Designing an antibody against NrdH-redoxin

The target is NrdH-redoxin, a small bacterial redox protein. The binder is an antibody Fv with heavy (HC) and light (LC) chains, each numbered sequentially.

Target: MTIYTSPSCTNCQALKAYLKNKGIDFKEIDVSIDQDAFSKVVIKTKKMELPIIEYKDKYLVGFNINEIEKLYE

Starting design: VH: QVQLQESGPGLVKPSETLSLTCTVSGGSINIENVAWGWIRQPPGKGLEWIGSIEYDGNTNYNPSLKSRVTISVDTSKNQFSLKMNSMTAADTAVYYCARGLLFVSLDSDDPFTAYVNYWGQGTLVTVSS VL: QSALTQPPSVSGAPGQRVAISCTGSSANIGDGNYVHWYQQLPRTAPKLLIYGNHFKTSGVPDRFSGSQSGTSASLVITGLQPEDEADYFCQSYDDKLDANVFGTGTKVTVL

Modelled complex:
């Protein structure tokens, strides 16, 4: 699982806390540093919004627990 | 870190063709999701987008300049270039080369330059007889 | 007429708040058309400050923030510092012109 975040993003901090509590391993990409990676993922989501979750070629924009849990079904 | 450097003549005669080259270092020009662009700024004035080229040769030009602008890429030299014909005094400006990141909107599958994350230092081009 | 209009200048004393507007239209701000901001220090090239309305590049101080509402965007500097004296340009894509457009530019003066 790869997540796209920024330091000033409140929902990004909430996402990280949720994933850690569930014991889900993730790679974090800080978009304030890596604009190239953000540009590539945004071409797929068509929205410049955070957080973004990438898992097995699926993309979720925002922090929604129900949608995250569907990724593991 | 990517760096961009403009090169070319600082003086162009009226009606002649401007030719500028941008050399890219610290990264490859042969990269997806990037547009290699030119932006100009008349002395003491604002910024104007001229156009861009992707590594595969796809170009996008400012419609107000399109009839006299050609942008090309040379991946073997890690360079891209600007040619602008029929220069006039109104074309006197600092010319910047630029690295732009692409975006695709909800209503289109055609990418366009979203924002510029790296700028060259700029080169002044004066159009004078 | 520029597609994106900014005030020509704003000023403030150190520590004060200044705001720079970027006024556009439905063709260039909002509904998938994001606003980006560049800082141009005297006699230098512009550099990216904010992209996607409000995302800051690494190293941009917390006192800078961006926002978008309707067909307008705003760059706000809280706690103005002498080093913030520069020209600021907004930028977006204009769907009618099929072109990237820059705002008219705003000079920030620190008193």
């Amino acid at each position: 699982m790869t997540i796209y975040t920024s330091p000033s993003c409140t929902n990004c901090q909430a996402l990280k806390a949720y994933l850690k509590n569930k014991g889900i391993d993730f790679k974090e990409i800080d978009v304030s540093i890596d604009q190239d990676a953000f540009s590539k993922v945004v071409i797929k989501t068509k929205k410049m919004e955070l957080p973004i979750i990438e898992y097995k070629d699926k993309y979720l924009v925002g922090f929604n627990i129900n949608e995250i849990e569907k990724l593991y079904e | 870190q990517v760096q961009l450097q403009e090169s070319g003549p600082g003086l162009v005669k009226p009606s002649e063709t401007l030719s500028l080259t941008c050399t890219v270092s610290g990264g490859s020009i042969n990269i997806e999701n990037v547009a290699w662009g030119w932006i100009r700024q008349p002395p003491g004035k604002g910024l104007e987008w001229i156009g861009s080229i992707e590594y595969d040769g796809n170009t996008n030009y400012n419609p107000s300049l399109k009839s006299r602008v050609t942008i090309s890429v040379d991946t073997s030299k890690n360079q891209f270039s600007l040619k602008m014909n029929s220069m006039t005094a109104a074309d006197t400006a600092v010319y910047y080369c630029a690295r732009g990141l692409l975006f695709v909107s909800l209503d289109s599958d055609d990418p366009f330059t979203a924002y510029v994350n790296y700028w060259g230092q700029g080169t002044l081009v004066t159009v004078s007889s | 007429q520029s597609a994106l209009t900014q005030p020509p200048s704003v000023s403030g004393a150190p520590g004060q708040r200044v705001a720079i507007s970027c006024t556009g239209s439905s063709a260039n701000i909002g509904d998938g058309n994001y606003v980006h901001w560049y800082q141009q220090l005297p006699r230098t090239a512009p550099k990216l400050l904010i992209y996607g309305n409000h995302f800051k590049t690494s190293g941009v101080p917390d006192r800078f923030s961006g926002s978008q509402s309707g067909t307008s965007a705003s760059l706000v500097i809280t706690g103005l510092q002498p080093e913030d004296e520069a020209d600021y340009f907004c930028q977006s894509y204009d769907d009618k012109l099929d072109a990237n457009v820059f705002g008219t530019g705003t000079k920030v003066t620190v008193l």

The target site comprises helical residues Q35, D36, F38, S39, K40, V42 and I43, flanked by loop residues V31–I33 and K46–L50. All structures and effects on binding here are computed, not measured. Each step mutates the incumbent, the best design so far, and is compared with it.

1. What does HC F103->L do in CDR-H3, where the ring rests against target V42, K46 and M48? Result: Predicted affinity is essentially unchanged, and the incumbent stays. Leucine keeps V42 and M48, suggesting that an aromatic ring is optional.

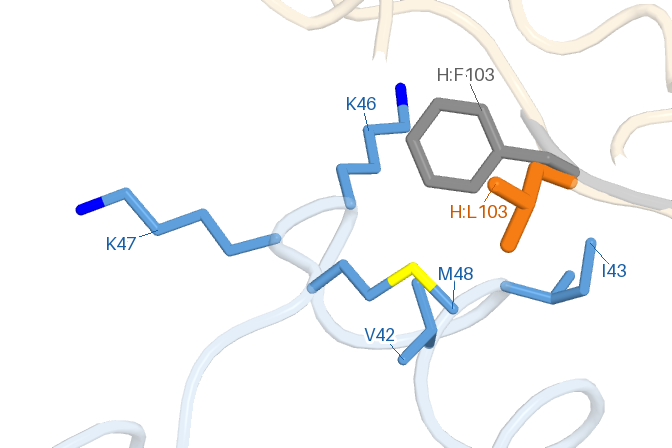
HC F103->L near target V42, K46 and M48, with the old side chain gray, the new orange and the target blue. The close-ups each come from a single predicted structure, whose polar contacts are dashed; only those that persist from model to model count as bonds in the text.

2. How do LC Y51->R and T57->K fare? Framework Y51 hydrogen-bonds to the target's V31 backbone and touches Q35 and F38; T57 grazes S32 and Q35. Result: The pair is predicted to weaken binding and is dropped. R51 keeps the bond but cedes Q35 to K57. HC L102 loses its backbone bond to target S39, so the added charges may shift the fit.

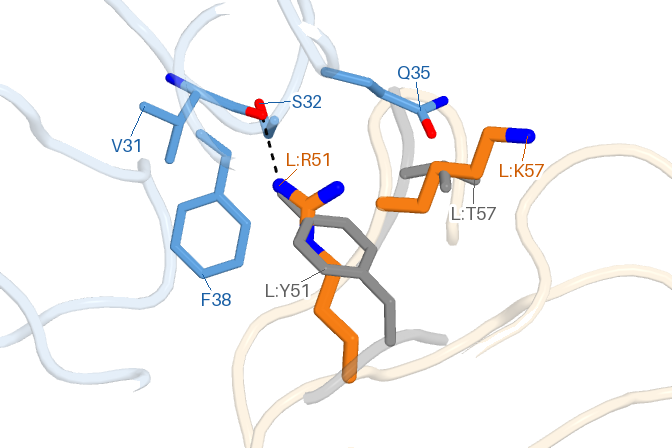
LC Y51->R and T57->K near target V31, Q35 and F38.

3. What about HC N33->H with F103->Y? N33, in CDR-H1, meets target K40 and I43; F103 meets V42, K46 and M48. Result: The modelled interface improves, giving a new incumbent. H33 hydrogen-bonds to D36 and touches K40, while Y103 retains only M48. The new bond may explain the gain, though neither mutation is tested alone.

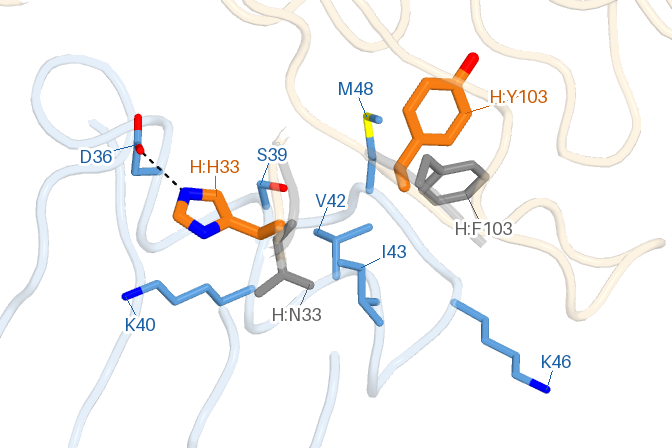
HC N33->H and F103->Y near target D36, K40 and M48.

4. What follows from HC R99->Y and LC G52->L? R99 forms a salt bridge with target D36; G52, in CDR-L2, skims M48. Result: The pair is expected to reduce affinity sharply and is discarded. No reliable complex emerges. Losing the charge, crowding the glycine's space, or both could be responsible.

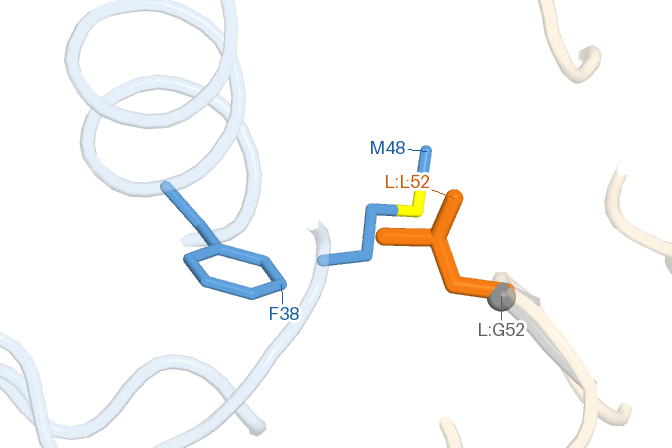
LC G52->L, overlaid on the earlier pose, near target F38 and M48.

5. HC N117 only brushes target Q35 and D36, so what does N117->Y change? Result: The modelled interface deteriorates, and asparagine stays. Tyrosine leans on Q35, but LC F55 loses target F38 and M48. The larger ring may nudge the antibody out of position.

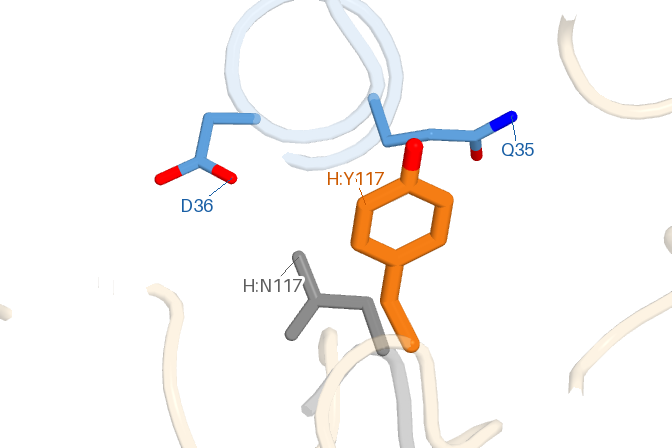
HC N117->Y near target Q35 and D36.

6. And HC N117->R with LC K56->R, where N117 borders target Q35 and D36, and K56 grazes S32? Result: Predicted binding is much weaker, so neither is kept. R117 forms no salt bridge with D36, and HC H33 loses its bond there. Bulk at HC 117 may again disturb the fit.

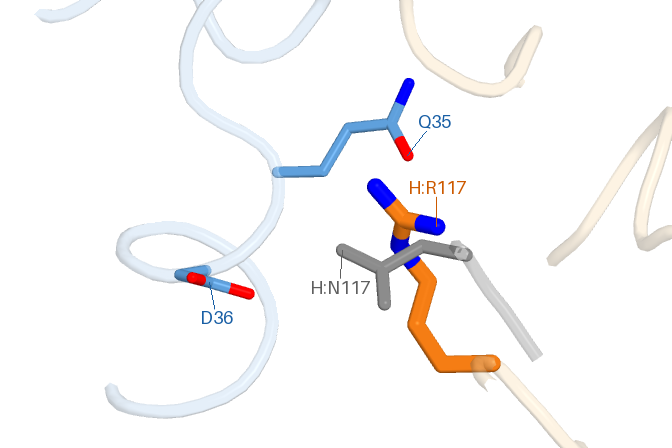
HC N117->R near target Q35 and D36.

7. What does LC T57->P do in CDR-L2, where threonine lightly touches target S32 and Q35? Result: It is expected to enhance affinity and joins the incumbent. Proline settles against Q35, and its ring, which restricts backbone motion, may steady the loop.

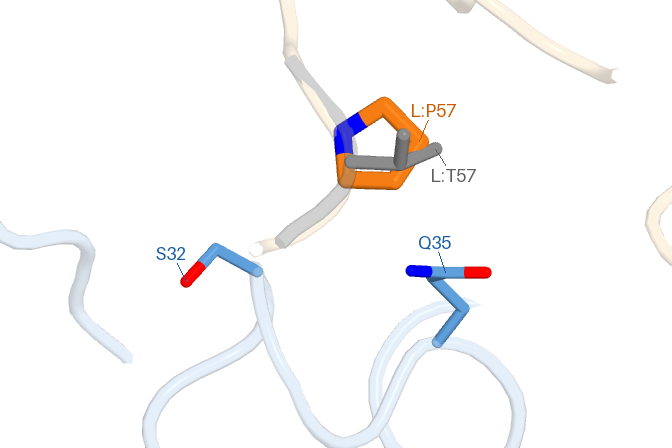
LC T57->P near target S32 and Q35.

8. How about HC L101->I and LC Y51->L? L101 lies against target Q35, D36 and S39; Y51 bonds to V31 and touches Q35 and F38. Result: The modelled interface deteriorates badly, and both are rejected. I101 keeps only S39, L51 only F38, and the HC H33 bond to D36 disappears. Leucine lacks tyrosine's hydroxyl, while isoleucine's earlier branching may fit the helix poorly.

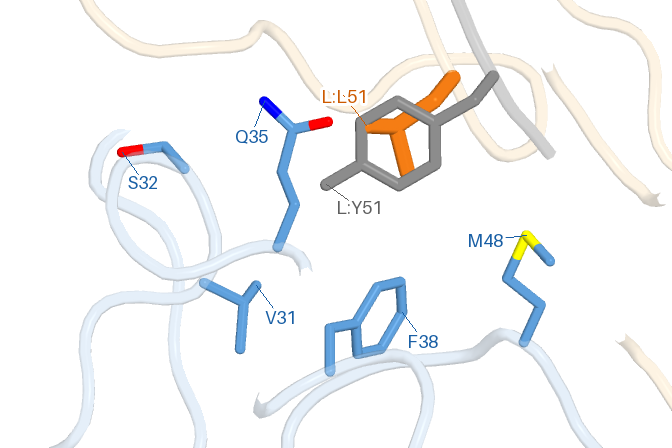
LC Y51->L near target V31, Q35 and F38.

9. What does LC K56->R do alone, at a position that just reaches target S32? Result: Predicted affinity holds level, and the incumbent stands. Arginine keeps the charge and merely brushes S8 and S32. This points toward HC N117->R as the problem in step 6, although the background now differs.

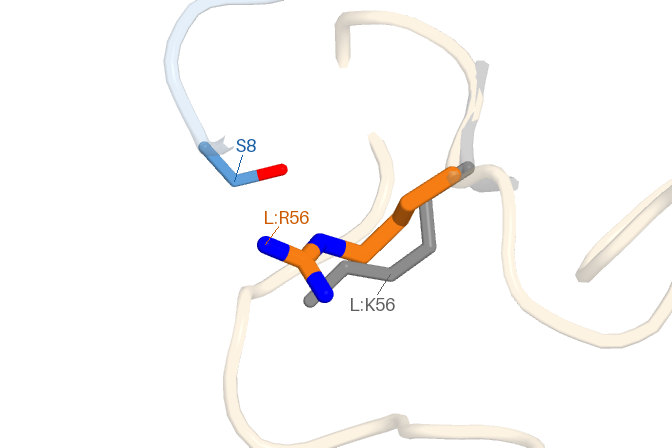
LC K56->R near target S8.

10. What happens with LC G52->H and F55->V? G52 skims target M48; F55 covers F38, M48, E49 and L50. Result: The pair is predicted to weaken binding severely and is set aside. The model finds no dependable pose. Histidine may crowd the interface, or valine may leave the hydrophobic patch underfilled.

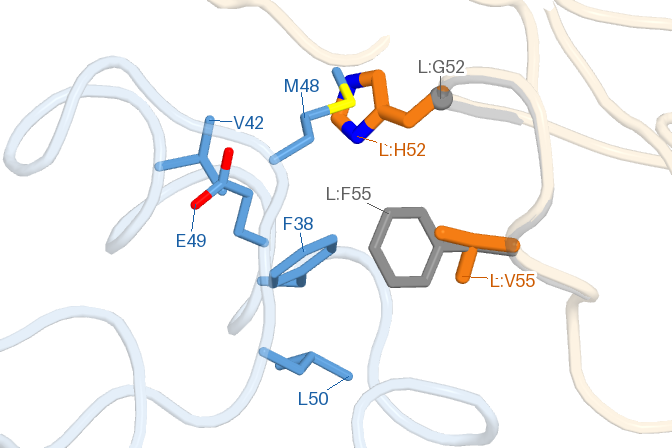
LC G52->H and F55->V, overlaid on the earlier pose, near target F38, M48 and L50.

11. Target M48 lies against HC Y103 and just within reach of LC G52, so how do Y103->N and G52->S fare? Result: Expected affinity falls steeply, and neither is retained. Both new residues only graze M48, and HC H33 releases D36. Small polar groups probably suit methionine poorly, though their effects cannot be separated.

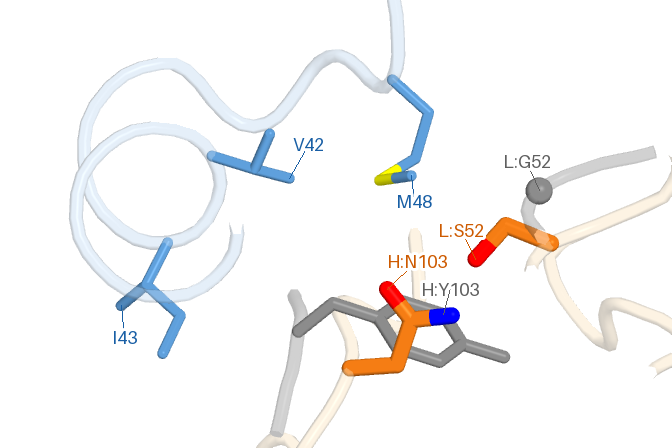
HC Y103->N and LC G52->S near target V42, I43 and M48.

12. What of HC R99->Q and S105->A, where R99 pairs with target D36 and S105 brushes K46? Result: The modelled interface deteriorates greatly, leaving the incumbent in place. A105 meets K46, but Q99 has no stable contact and LC Y51 loses its V31 bond. New hydrogen bonds from HC Y115 and N117 to target Q35 apparently cannot compensate.

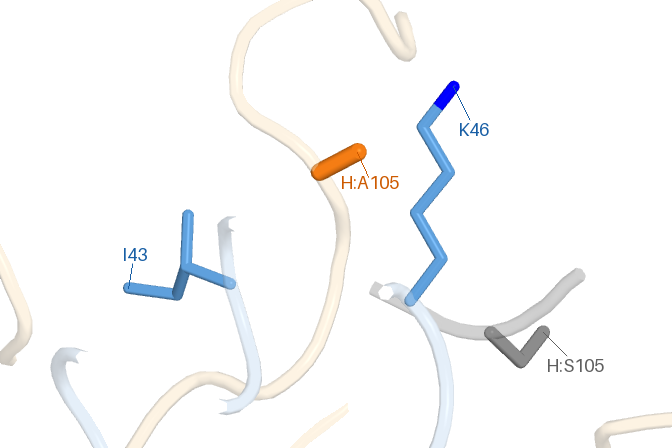
HC S105->A near target I43 and K46, with the old binder overlaid on the new pose.

13. What comes of HC T113->P and LC F55->I? T113, in CDR-H3, has no lasting target contact; F55 covers F38, M48, E49 and L50. Result: The pair is predicted to strengthen binding and is carried forward. I55 keeps F38 and L50, and P113 makes no stable contact. HC D109 regains a salt bridge to target K46, HC P111 meets I43, and LC H36 meets M48. Proline may reshape CDR-H3, but either mutation could contribute.

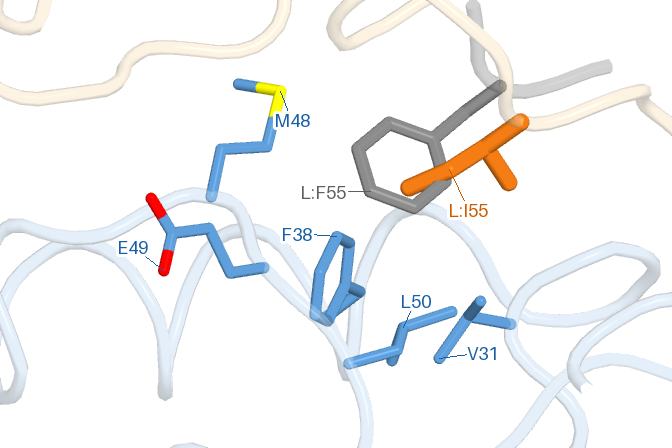
LC F55->I near target F38, M48 and L50.

14. Does anything change with HC I31->T and LC K56->R? I31 has no consistent target contact, and K56 grazes S32. Result: Expected affinity is about the same, so the incumbent remains. T31 stays uninvolved and R56 peripheral. Target K46 loses its salt bridge and I43 its HC P111 contact, so these may be dispensable.

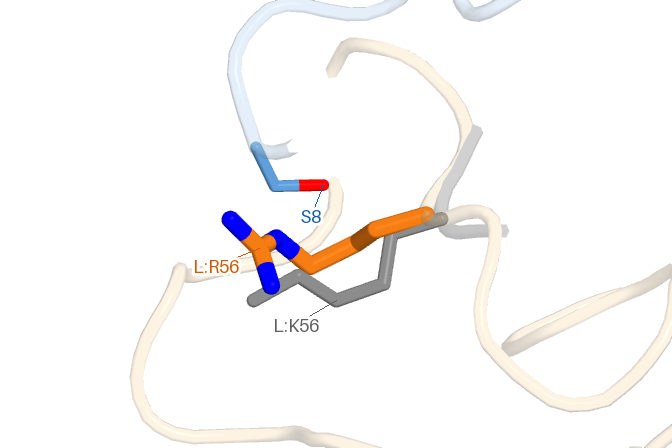
LC K56->R near target S8.

15. What about HC N117->S and LC I55->A? N117 brushes target Q35 and D36; I55 rests on F38 and L50. Result: Both are discarded, as predicted binding weakens drastically. No trustworthy pose is found. Alanine may be too short to cover the hydrophobic patch, though serine could share the blame.

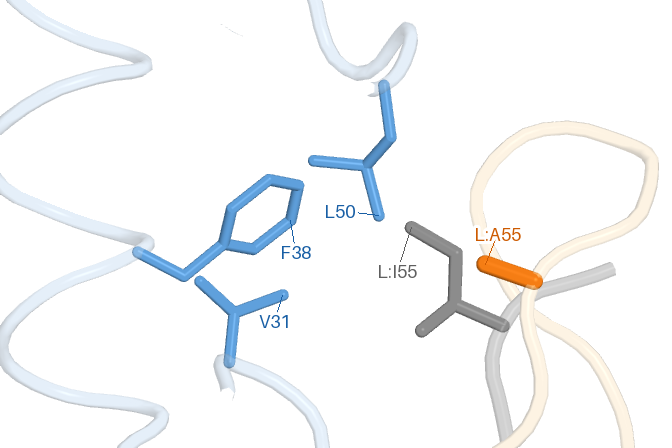
LC I55->A near target V31, F38 and L50.

16. How do HC E32->D and D110->E behave, at CDR-H1 and CDR-H3 positions lacking stable target contacts? Result: The modelled interface is comparable, and neither is adopted. Both keep their charge and stay uninvolved, which probably explains the tie.

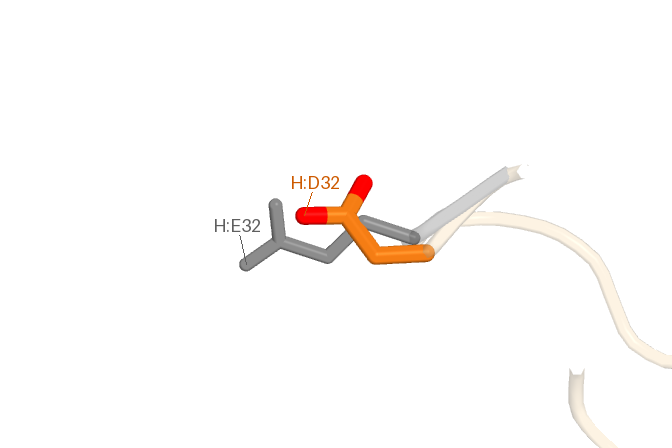
HC E32->D, with no target residue close enough to draw.

17. And HC E32->D with N58->S in CDR-H2, another position without lasting target contact? Result: Predicted affinity is preserved, and the incumbent holds. Neither replacement engages the target, so these positions seem tolerant of conservative changes.

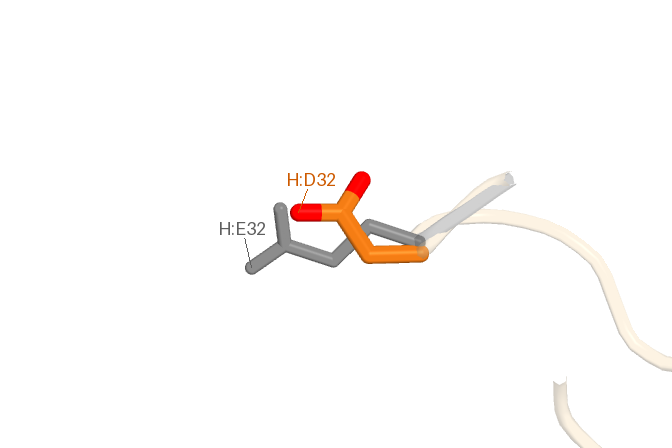
HC E32->D, with no target residue near enough to show.

18. What do HC P111->L and LC Y34->F do? P111 touches target I43; Y34, in CDR-L1, lies against M48 and hydrogen-bonds to its backbone. Result: The pair is expected to reduce affinity greatly and is rejected. F34 still touches M48 but cannot make the bond, and L111 leaves I43. The missing hydroxyl, a looser CDR-H3, or both may matter.

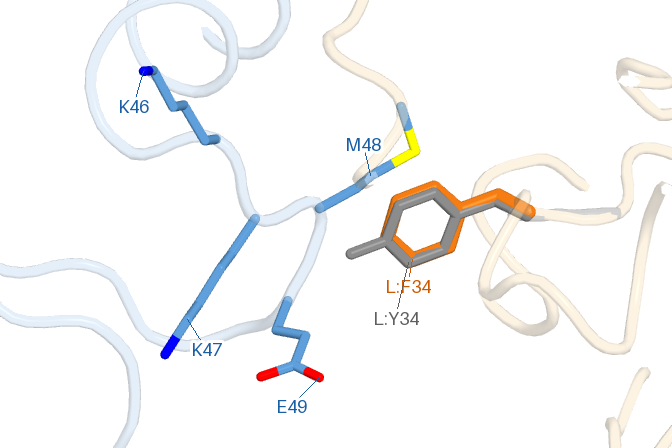
LC Y34->F near target K46, K47, M48 and E49.

The best design comes from step 13, combining HC N33->H, F103->Y and T113->P with LC F55->I and T57->P. Its modelled interface is confident and far better than the starting one.

Final design: VH: QVQLQESGPGLVKPSETLSLTCTVSGGSINIEHVAWGWIRQPPGKGLEWIGSIEYDGNTNYNPSLKSRVTISVDTSKNQFSLKMNSMTAADTAVYYCARGLLYVSLDSDDPFPAYVNYWGQGTLVTVSS VL: QSALTQPPSVSGAPGQRVAISCTGSSANIGDGNYVHWYQQLPRTAPKLLIYGNHIKPSGVPDRFSGSQSGTSASLVITGLQPEDEADYFCQSYDDKLDANVFGTGTKVTVL

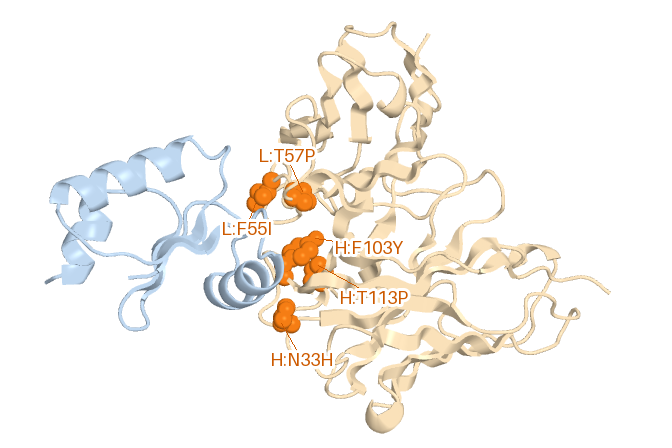
The final complex, with the target pale blue, the binder pale orange and mutated side chains as orange spheres.

What does this target want? On its helix, the predictions favor HC R99 and H33 as charged and hydrogen-bonding partners for D36, with HC L101 alongside. Around M48, they favor sizeable side chains with hydrophobic surface, such as HC Y103 and Y115. Target F38 and L50 suit a substantial hydrophobe at LC 55, preferably isoleucine in the combinations tried. Tyrosines at LC 34 and 51 both pack and bond to the target's backbone. Proline is favored at LC 57, and possibly at HC 113.

The predictions argue against bulk at HC 117. Because the other evidence comes from paired mutations, they warn more tentatively against enlarging LC G52, shrinking LC 55 to valine or alanine, placing a small polar residue at HC 103, or removing the HC R99 charge or either LC tyrosine's hydroxyl.